# Nanobody mutations against an abortive infection family protein

The target is an abortive infection family protein from Gammaproteobacteria.

Target sequence: MADADSLLVSSGAPSVIDRIHTAMHGFLKAACKEAGVILPEGATLTQTYKALRTQHPALKLLGEHDGEIGRILASFAAVLDALNTLRNHGSVAHPNDKLIEVAEGSLVVNATRTIFHYLSQKLSL

Starting nanobody, numbered sequentially along the chain: QVQLQESGGGLVQAGGSLRLSCAASGSNFRIKVGGWYRQAPGKQREFVAISVRTYTEYAGSVKGRFTISRDNAKNTVYLQMNSLEPEDTAVYYCNVFDPSGDYWGQGTQVTVSA

Co-folded model of the target and the binder:
């Protein structure tokens, strides 16, 4: 947390968003490959997550057993979709005087790390 | 506390090769997502390569010339750089993305002379 938060403040949110997107996408692709989940060529970050969530034994059964946990897992897809959108549009120069405010950048970084942390533990990765 | 140590940089002639290493140390820390970034003078730090278990991805400018690999027993990530060109001159940084944090090495200078 501290190093990512420090980089967000000093390096700017678009750089951190690009790195987190790449790391998360790669992590999800590896998890899919190891679980035998087949992905379409060029699968997006969100498509990769949805395939993992619906097909990985540890995740698909969880949603069946607890509707509220299932809702949380579904909400992760929306968070990752927003991350992908921000990465694609965050290089557009002027949403304001700043590309992304510190609070919004911190929100995206922390939400993504929460998803990464959960999946790492749940999938023993 | 996680510490990353890069090594293997130096001066090389165009067309040559170098192998960079990034060793992670720290109690009970294992690299899950390891990568390489580089920063040329006056430019922003840019992505070079990432390794997540069996998945790898490369920047288009280095694909086919650079290879990222890992030695899990040594907790180390490597970057094999072949067919080096002057445009590859930069400080190369190891990056580890982890649930506990986003970690960087100190950087190692790679200089490719014409």
């Amino acid at each position: 947390m501290a190093d990512a938060d420090s980089l967000l403040v000093s390096s700017g949110a678009p750089s951190v968003i690009d790195r987190i997107h790449t790391a998360m996408h790669g992590f999800l692709k590896a998890a899919c490959k190891e679980a035998g989940v087949i992905l379409p060529e060029g699968a997006t970050l969100t498509q990769t997550y949805k395939a993992l969530r619906t097909q990985h034994p540890a995740l698909k059964l969880l949603g069946e057993h607890d509707g509220e946990i299932g809702r949380i897992l579904a909400s992760f897809a929306a968070v990752l979709d927003a991350l992908n959108t921000l990465r694609n549009h965050g290089s557009v120069a002027h949403p304001n005087d700043k590309l992304i405010e510190v609070a919004e950048g911190s929100l995206v970084v922390n939400a993504t790390r929460t998803i990464f942390h959960y999946l790492s533990q749940k999938l023993s990765l | 506390q996680v510490q990353l140590q890069e090594s293997g940089g130096g001066l090389v002639q165009a067309g040559g090769s170098l192998r960079l290493s990034c060793a992670a140390s720290g109690s009970n820390f294992r690299i899950k997502v390891g990568g390489w970034y580089r920063q040329a003078p006056g430019k922003q730090r840019e992505f070079v390569a990432i390794s997540v278990r069996t998945y790898t991805e490369y920047a288009g400018s280095v694909k086919g010339r650079f290879t990222i690999s890992r030695d899990n027993a040594k907790n180390t990530v490597y970057l094999q750089m072949n067919s080096l060109e002057p445009e590859d001159t930069a400080v190369y940084y190891c990056n580890v993305f982890d649930p506990s944090g986003d970690y960087w090495g100190q950087g190692t200078q790679v200089t490719v002379s014409a």

All structures and binding effects here are computational estimates that experiments would have to confirm.

## Ile50Arg

What happens when arginine replaces Ile50 in the binder's CDR2?

The mutation is predicted to be severely damaging. Ile50 rests against Thr22 and Ala23 on a target helix, whereas the arginine variant cannot be placed reliably. A long, charged side chain probably fits this small, largely nonpolar patch poorly.

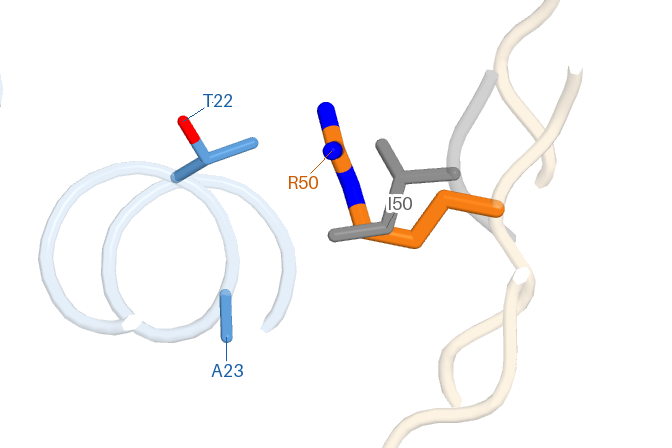
Ile50Arg beside target Thr22 and Ala23, with the old side chain gray, the new one orange and target residues blue. Dashes in these pictures mark polar contacts in a single prediction; the text counts only contacts that most of the models share.

## Asp102Gly

How does the binder fare with glycine at CDR3 position 102?

Asp102Gly is expected to hurt greatly. The aspartate forms a salt bridge with target Arg19, and without it no dependable binding pose emerges. Losing that charge pair is a likely cause, though glycine may also loosen the loop.

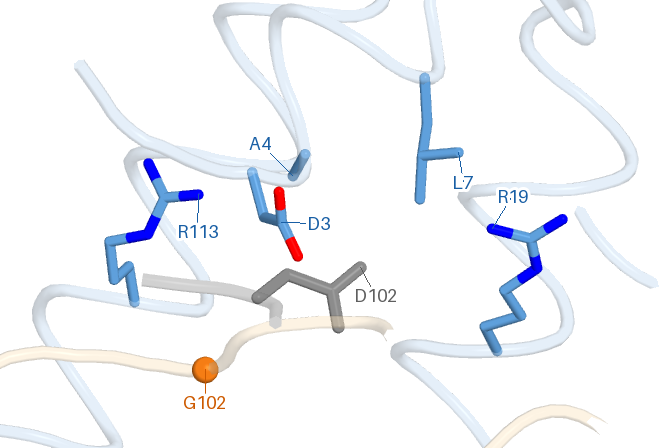
Asp102Gly with target Asp3, Ala4, Leu7, Arg19 and Arg113.

## Ser100Tyr

What does tyrosine do in place of CDR3's Ser100?

It is predicted to stabilize the complex. The serine has no lasting target contact, but tyrosine lies against target His117 and hydrogen-bonds to it, suggesting that its reach and ring are useful. Binder Asn95 also gains a hydrogen bond to target Arg19. Ser100Tyr is carried forward.

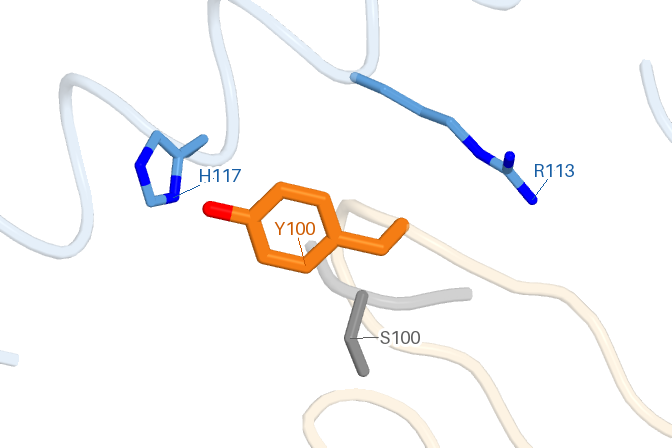
Ser100Tyr near target Arg113 and His117.

## Arg53Ser

What follows from shortening Arg53 in CDR2 to serine?

The variant is expected to be a weaker binder than the best design so far. Arginine touches target Phe27 and Ala30 and forms a salt bridge with Glu34, while serine offers only a hydrogen bond to Glu34. The binder's Asn95 also loses its bond to target Arg19, so the cause may not be purely local.

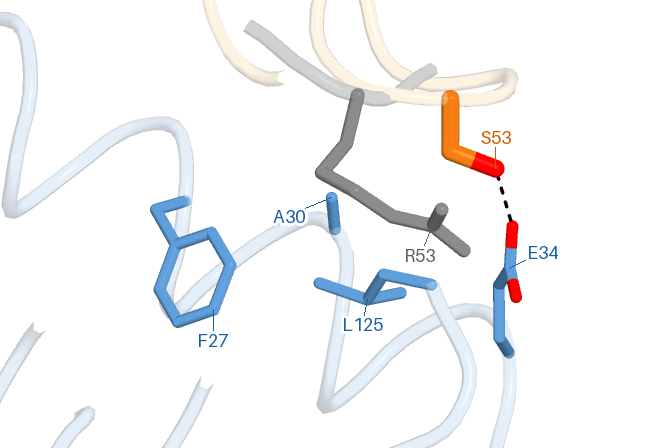
Arg53Ser with target Phe27, Ala30, Glu34 and Leu125.

## Gly101Lys

What is the effect of lysine at CDR3 position 101?

Gly101Lys is predicted to destabilize the complex. Glycine only grazes target Arg113, while lysine reaches target Asp3 without forming a salt bridge. A positive charge near Arg113, or the loss of glycine's flexibility, may outweigh that new contact.

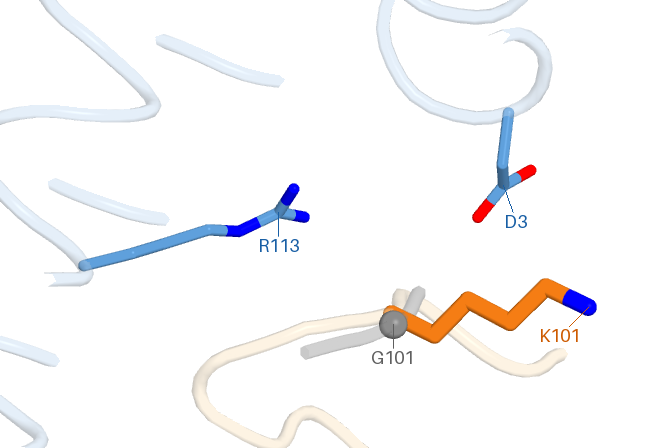
Gly101Lys near target Asp3 and Arg113.

## Val52Ile/Tyr100Thr

How do isoleucine at CDR2 position 52 and threonine at CDR3 position 100 perform together?

The pair is predicted to be highly damaging. Isoleucine keeps valine's contacts with target Ala23, Gly26 and Phe27, but threonine gives up His117 and merely brushes target Met1. Losing the tyrosine is a plausible cause, although this trial cannot separate the two mutations.

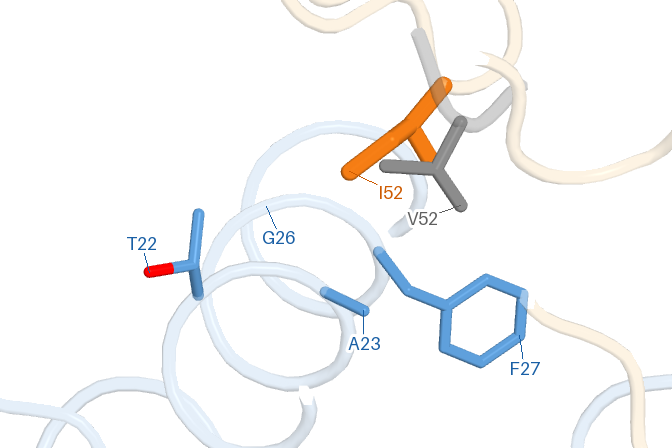
Val52Ile against target Thr22, Ala23, Gly26 and Phe27.

## Asn95Ile

What if Asn95, at the base of CDR3, becomes isoleucine?

This mutation is expected to hurt. Isoleucine touches target Arg19 but cannot replace asparagine's hydrogen bond to it. The pose shifts, and binder Lys32 and Val33 lose contact with target Phe116. A polar partner seems to suit Arg19 better here.

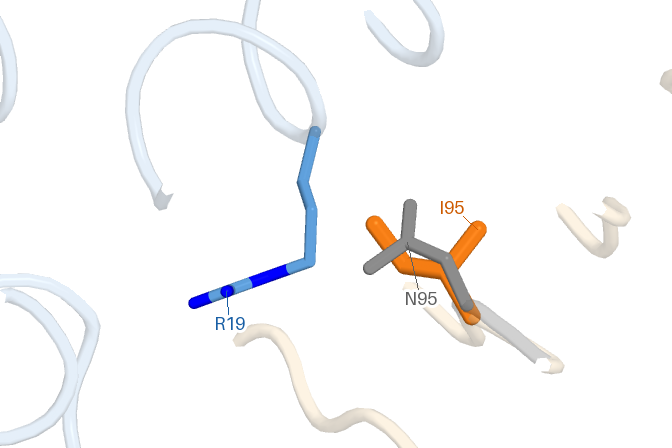
Asn95Ile beside target Arg19, with the old binder overlaid on the new pose.

## Ile50Ser

How does serine compare with isoleucine at binder position 50?

The serine variant is expected to be a much weaker binder. It loses target Ala23 and hardly reaches Thr22. Together with the arginine trial, this suggests that the patch needs a medium-sized hydrophobic side chain.

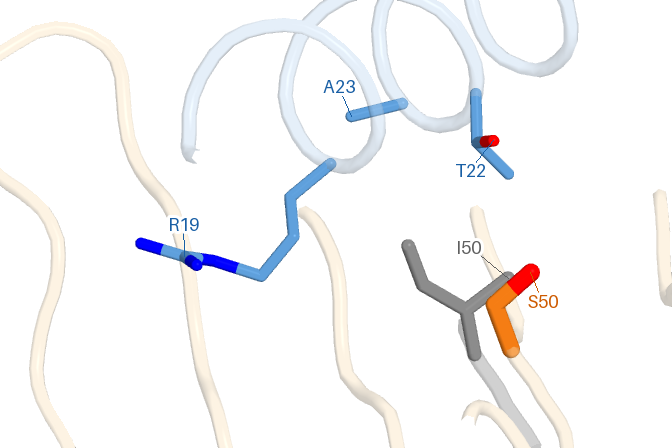
Ile50Ser with target Arg19, Thr22 and Ala23.

## Tyr100Gln

What comes of swapping the binder's Tyr100 for glutamine?

The swap is predicted to be damaging. Although glutamine can form hydrogen bonds, it makes only faint contact with target His117, losing both tyrosine's bond and its packing. Polarity alone appears insufficient.

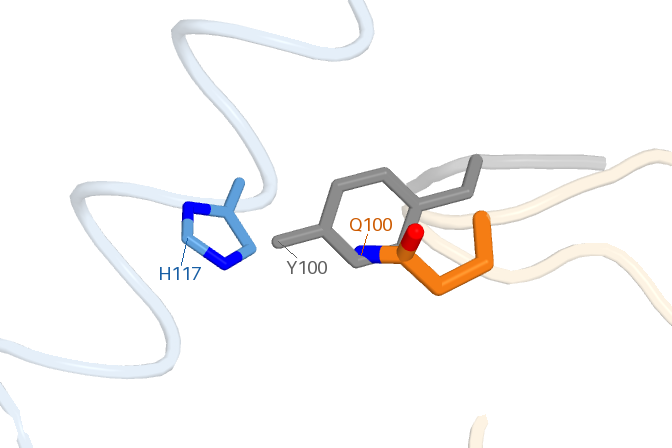
Tyr100Gln beside target His117.

## Tyr100Glu

And what does glutamate do at the same position?

Tyr100Glu is predicted to destabilize the complex. Glutamate scarcely meets target His117 and forms no salt bridge with it. Like serine, threonine and glutamine, it lacks the broad ring that seems to hold tyrosine against the histidine.

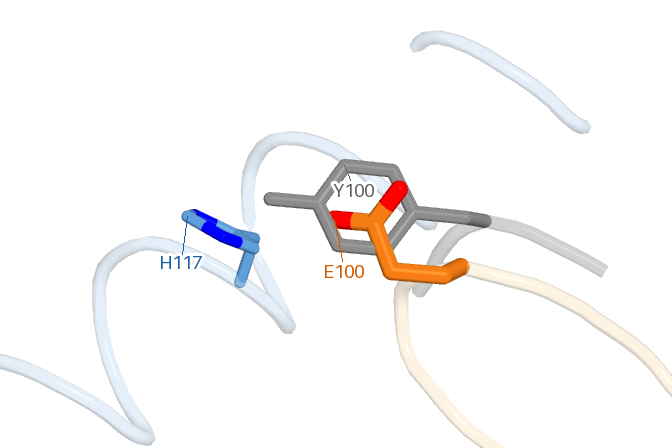
Tyr100Glu beside target His117.

## Arg53Trp/Thr54Tyr

How does CDR2 respond to aromatic residues at positions 53 and 54?

Together they are expected to hurt badly. Tryptophan trades the salt bridge to target Glu34 for contact with Ala30, Ala31, Glu34 and Leu125. Tyrosine replaces threonine's hydrogen bond to Glu34 with bonds to the target backbone at Ala30 and Glu34, and touches Lys33. These extensive contacts do not explain the result, and neither mutation can be singled out.

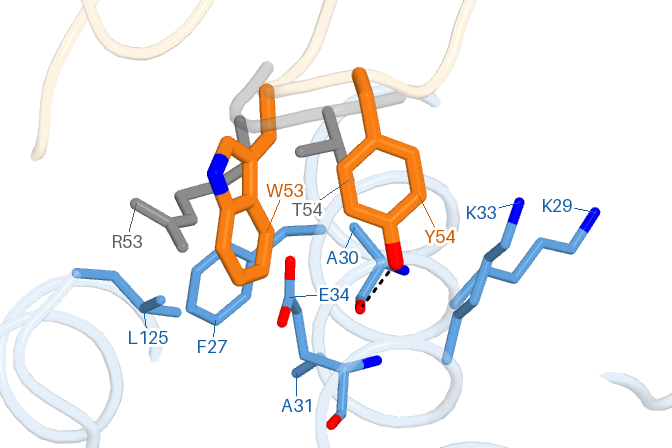
Arg53Trp/Thr54Tyr with target Phe27, Lys29, Ala30, Ala31, Lys33, Glu34 and Leu125.

## Arg53Ala/Tyr55Phe

What results from alanine at 53 and phenylalanine at 55 in CDR2?

This combination is predicted to be advantageous. Alanine gives up arginine's contact with target Phe27 and its salt bridge to Glu34, only skimming Ala30. Phenylalanine sits against target Gly26 and Lys29, as tyrosine does. The contacts offer no clear reason for the gain or for crediting either mutation, but the salt bridge appears dispensable in this setting. Both mutations are carried forward.

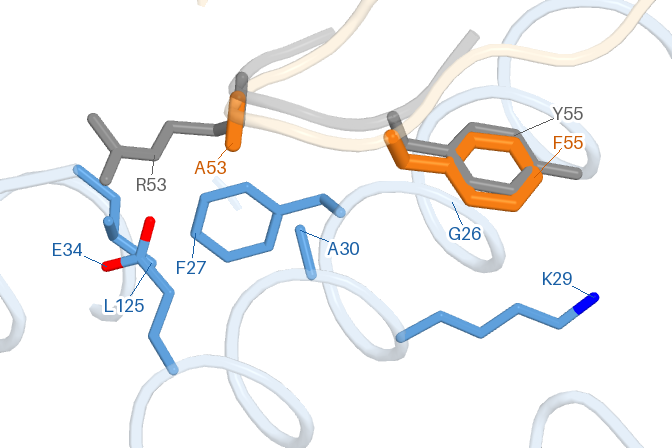
Arg53Ala/Tyr55Phe with target Gly26, Phe27, Lys29, Ala30, Glu34 and Leu125.

## Thr54Glu/Phe55Tyr

What if binder position 54 takes glutamate while 55 returns to tyrosine?

A much weaker binder than the best design so far is expected. Threonine's light contacts with target Ala30 and Glu34 give way to glutamate's marginal one with Lys33, and the ring at 55 moves from target Gly26 toward Ala30 while keeping Lys29. Repulsion from Glu34 or the displaced ring could each contribute.

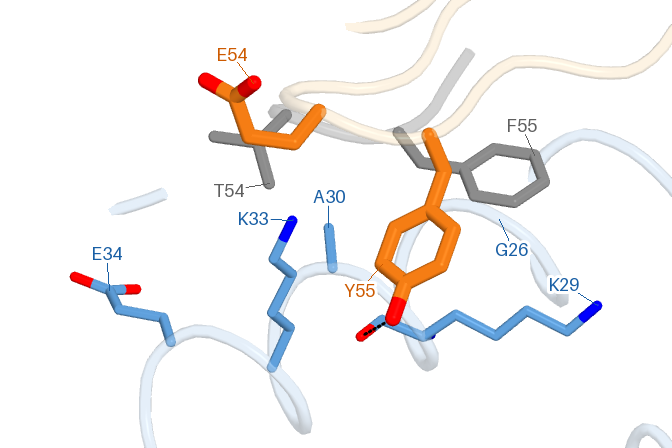
Thr54Glu/Phe55Tyr with target Gly26, Lys29, Ala30, Lys33 and Glu34.

## Phe55Val/Phe97Met

How does the binder fare with valine at CDR2 position 55 and methionine at CDR3 position 97?

The pair is predicted to destabilize the complex sharply. Valine touches target Lys29 and Ala30 but leaves Gly26, while methionine keeps phenylalanine's contacts with target Arg19 and Ala23. A flat ring may cover the helix better at either site, but the trial cannot say which loss matters.

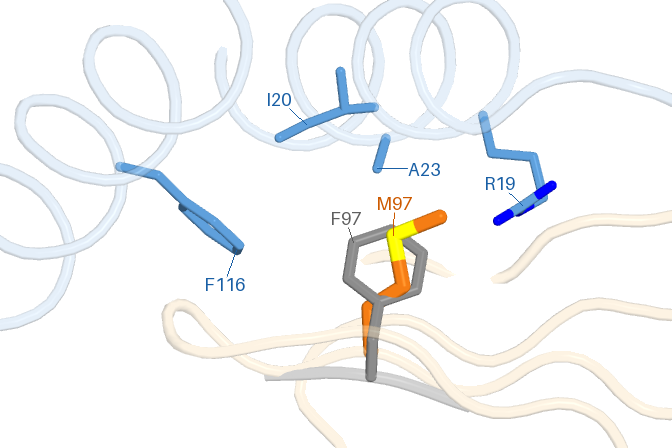
Phe97Met with target Arg19, Ile20, Ala23 and Phe116.

## Pro99Tyr

What does tyrosine do in place of Pro99 in CDR3?

Pro99Tyr is expected to help. Tyrosine retains proline's contacts with target Phe116 and His117 and extends to Ser120, forming a hydrogen bond there. The binder's backbone at 99 and 101 also bonds to target Arg113. The longer side chain and a backbone freed from proline's ring may both contribute. The mutation is carried forward.

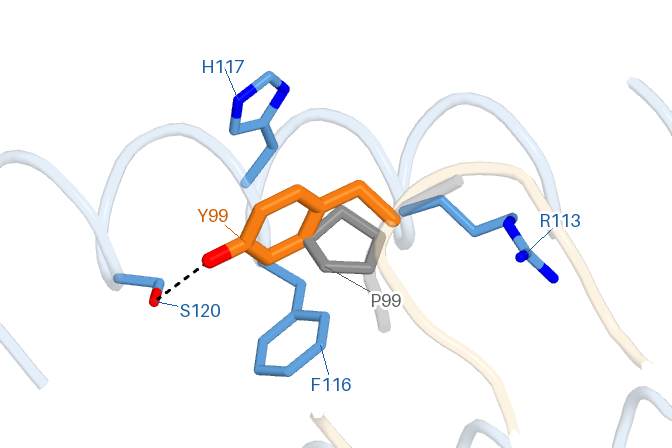
Pro99Tyr with target Arg113, Phe116, His117 and Ser120.

## Val52Trp

What happens when CDR2's Val52 grows to tryptophan?

The mutation is predicted to be very damaging. Valine nestles among target Ala23, Gly26, Phe27 and Phe116, whereas tryptophan yields no trustworthy pose. The space is probably too tight for its double ring.

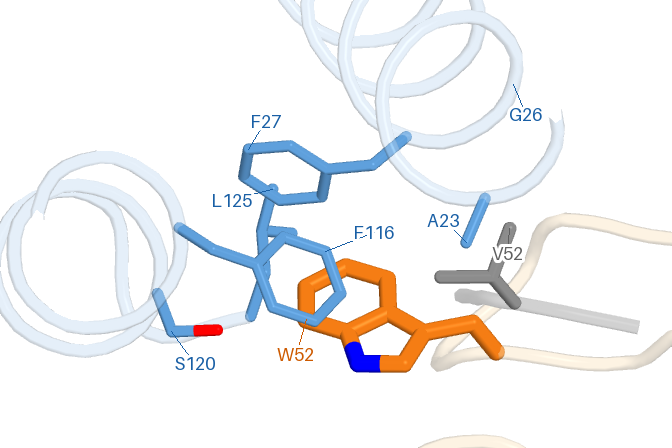
Val52Trp with target Ala23, Gly26, Phe27, Phe116, Ser120 and Leu125.

## What the target wants from a binder

The best design overall carries Arg53Ala/Tyr55Phe/Pro99Tyr/Ser100Tyr and is expected to be a much stronger binder than the starting nanobody.

Final sequence: QVQLQESGGGLVQAGGSLRLSCAASGSNFRIKVGGWYRQAPGKQREFVAISVATFTEYAGSVKGRFTISRDNAKNTVYLQMNSLEPEDTAVYYCNVFDYYGDYWGQGTQVTVSA

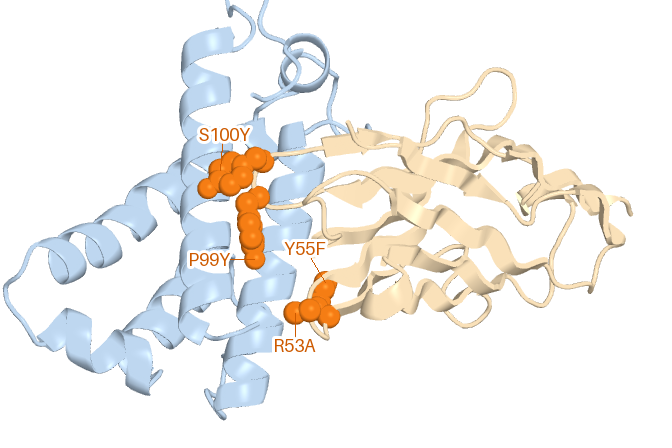
The final complex, with the target pale blue, the binder pale orange and side chains that differ from the start as orange spheres.

Along the target helix running through Thr22, Ala23, Gly26 and Phe27, the predictions favor hydrophobic side chains of the right size: isoleucine at binder position 50 and compact valine at 52. The best design adds Phe55 over target Gly26 and Lys29, Phe97 over Ile20 and Ala23, and a small Ala53, though the evidence for these comes from paired mutations.

Target Arg19 is predicted to prefer polar partners, with a salt bridge from binder Asp102 and a hydrogen bond from Asn95, while framework Tyr37 and Trp104 lie against it. On the helix bearing target Phe116, His117 and Ser120, the predictions favor tyrosines at binder positions 99 and 100, which combine packing with hydrogen bonds as the CDR3 backbone engages target Arg113.

The predictions argue against arginine or serine at binder position 50, tryptophan at 52, serine at 53, isoleucine at 95, nonaromatic polar residues at 100, lysine at 101 and glycine at 102. They also caution that extra contacts alone, as with the paired aromatics at 53 and 54, need not improve a design.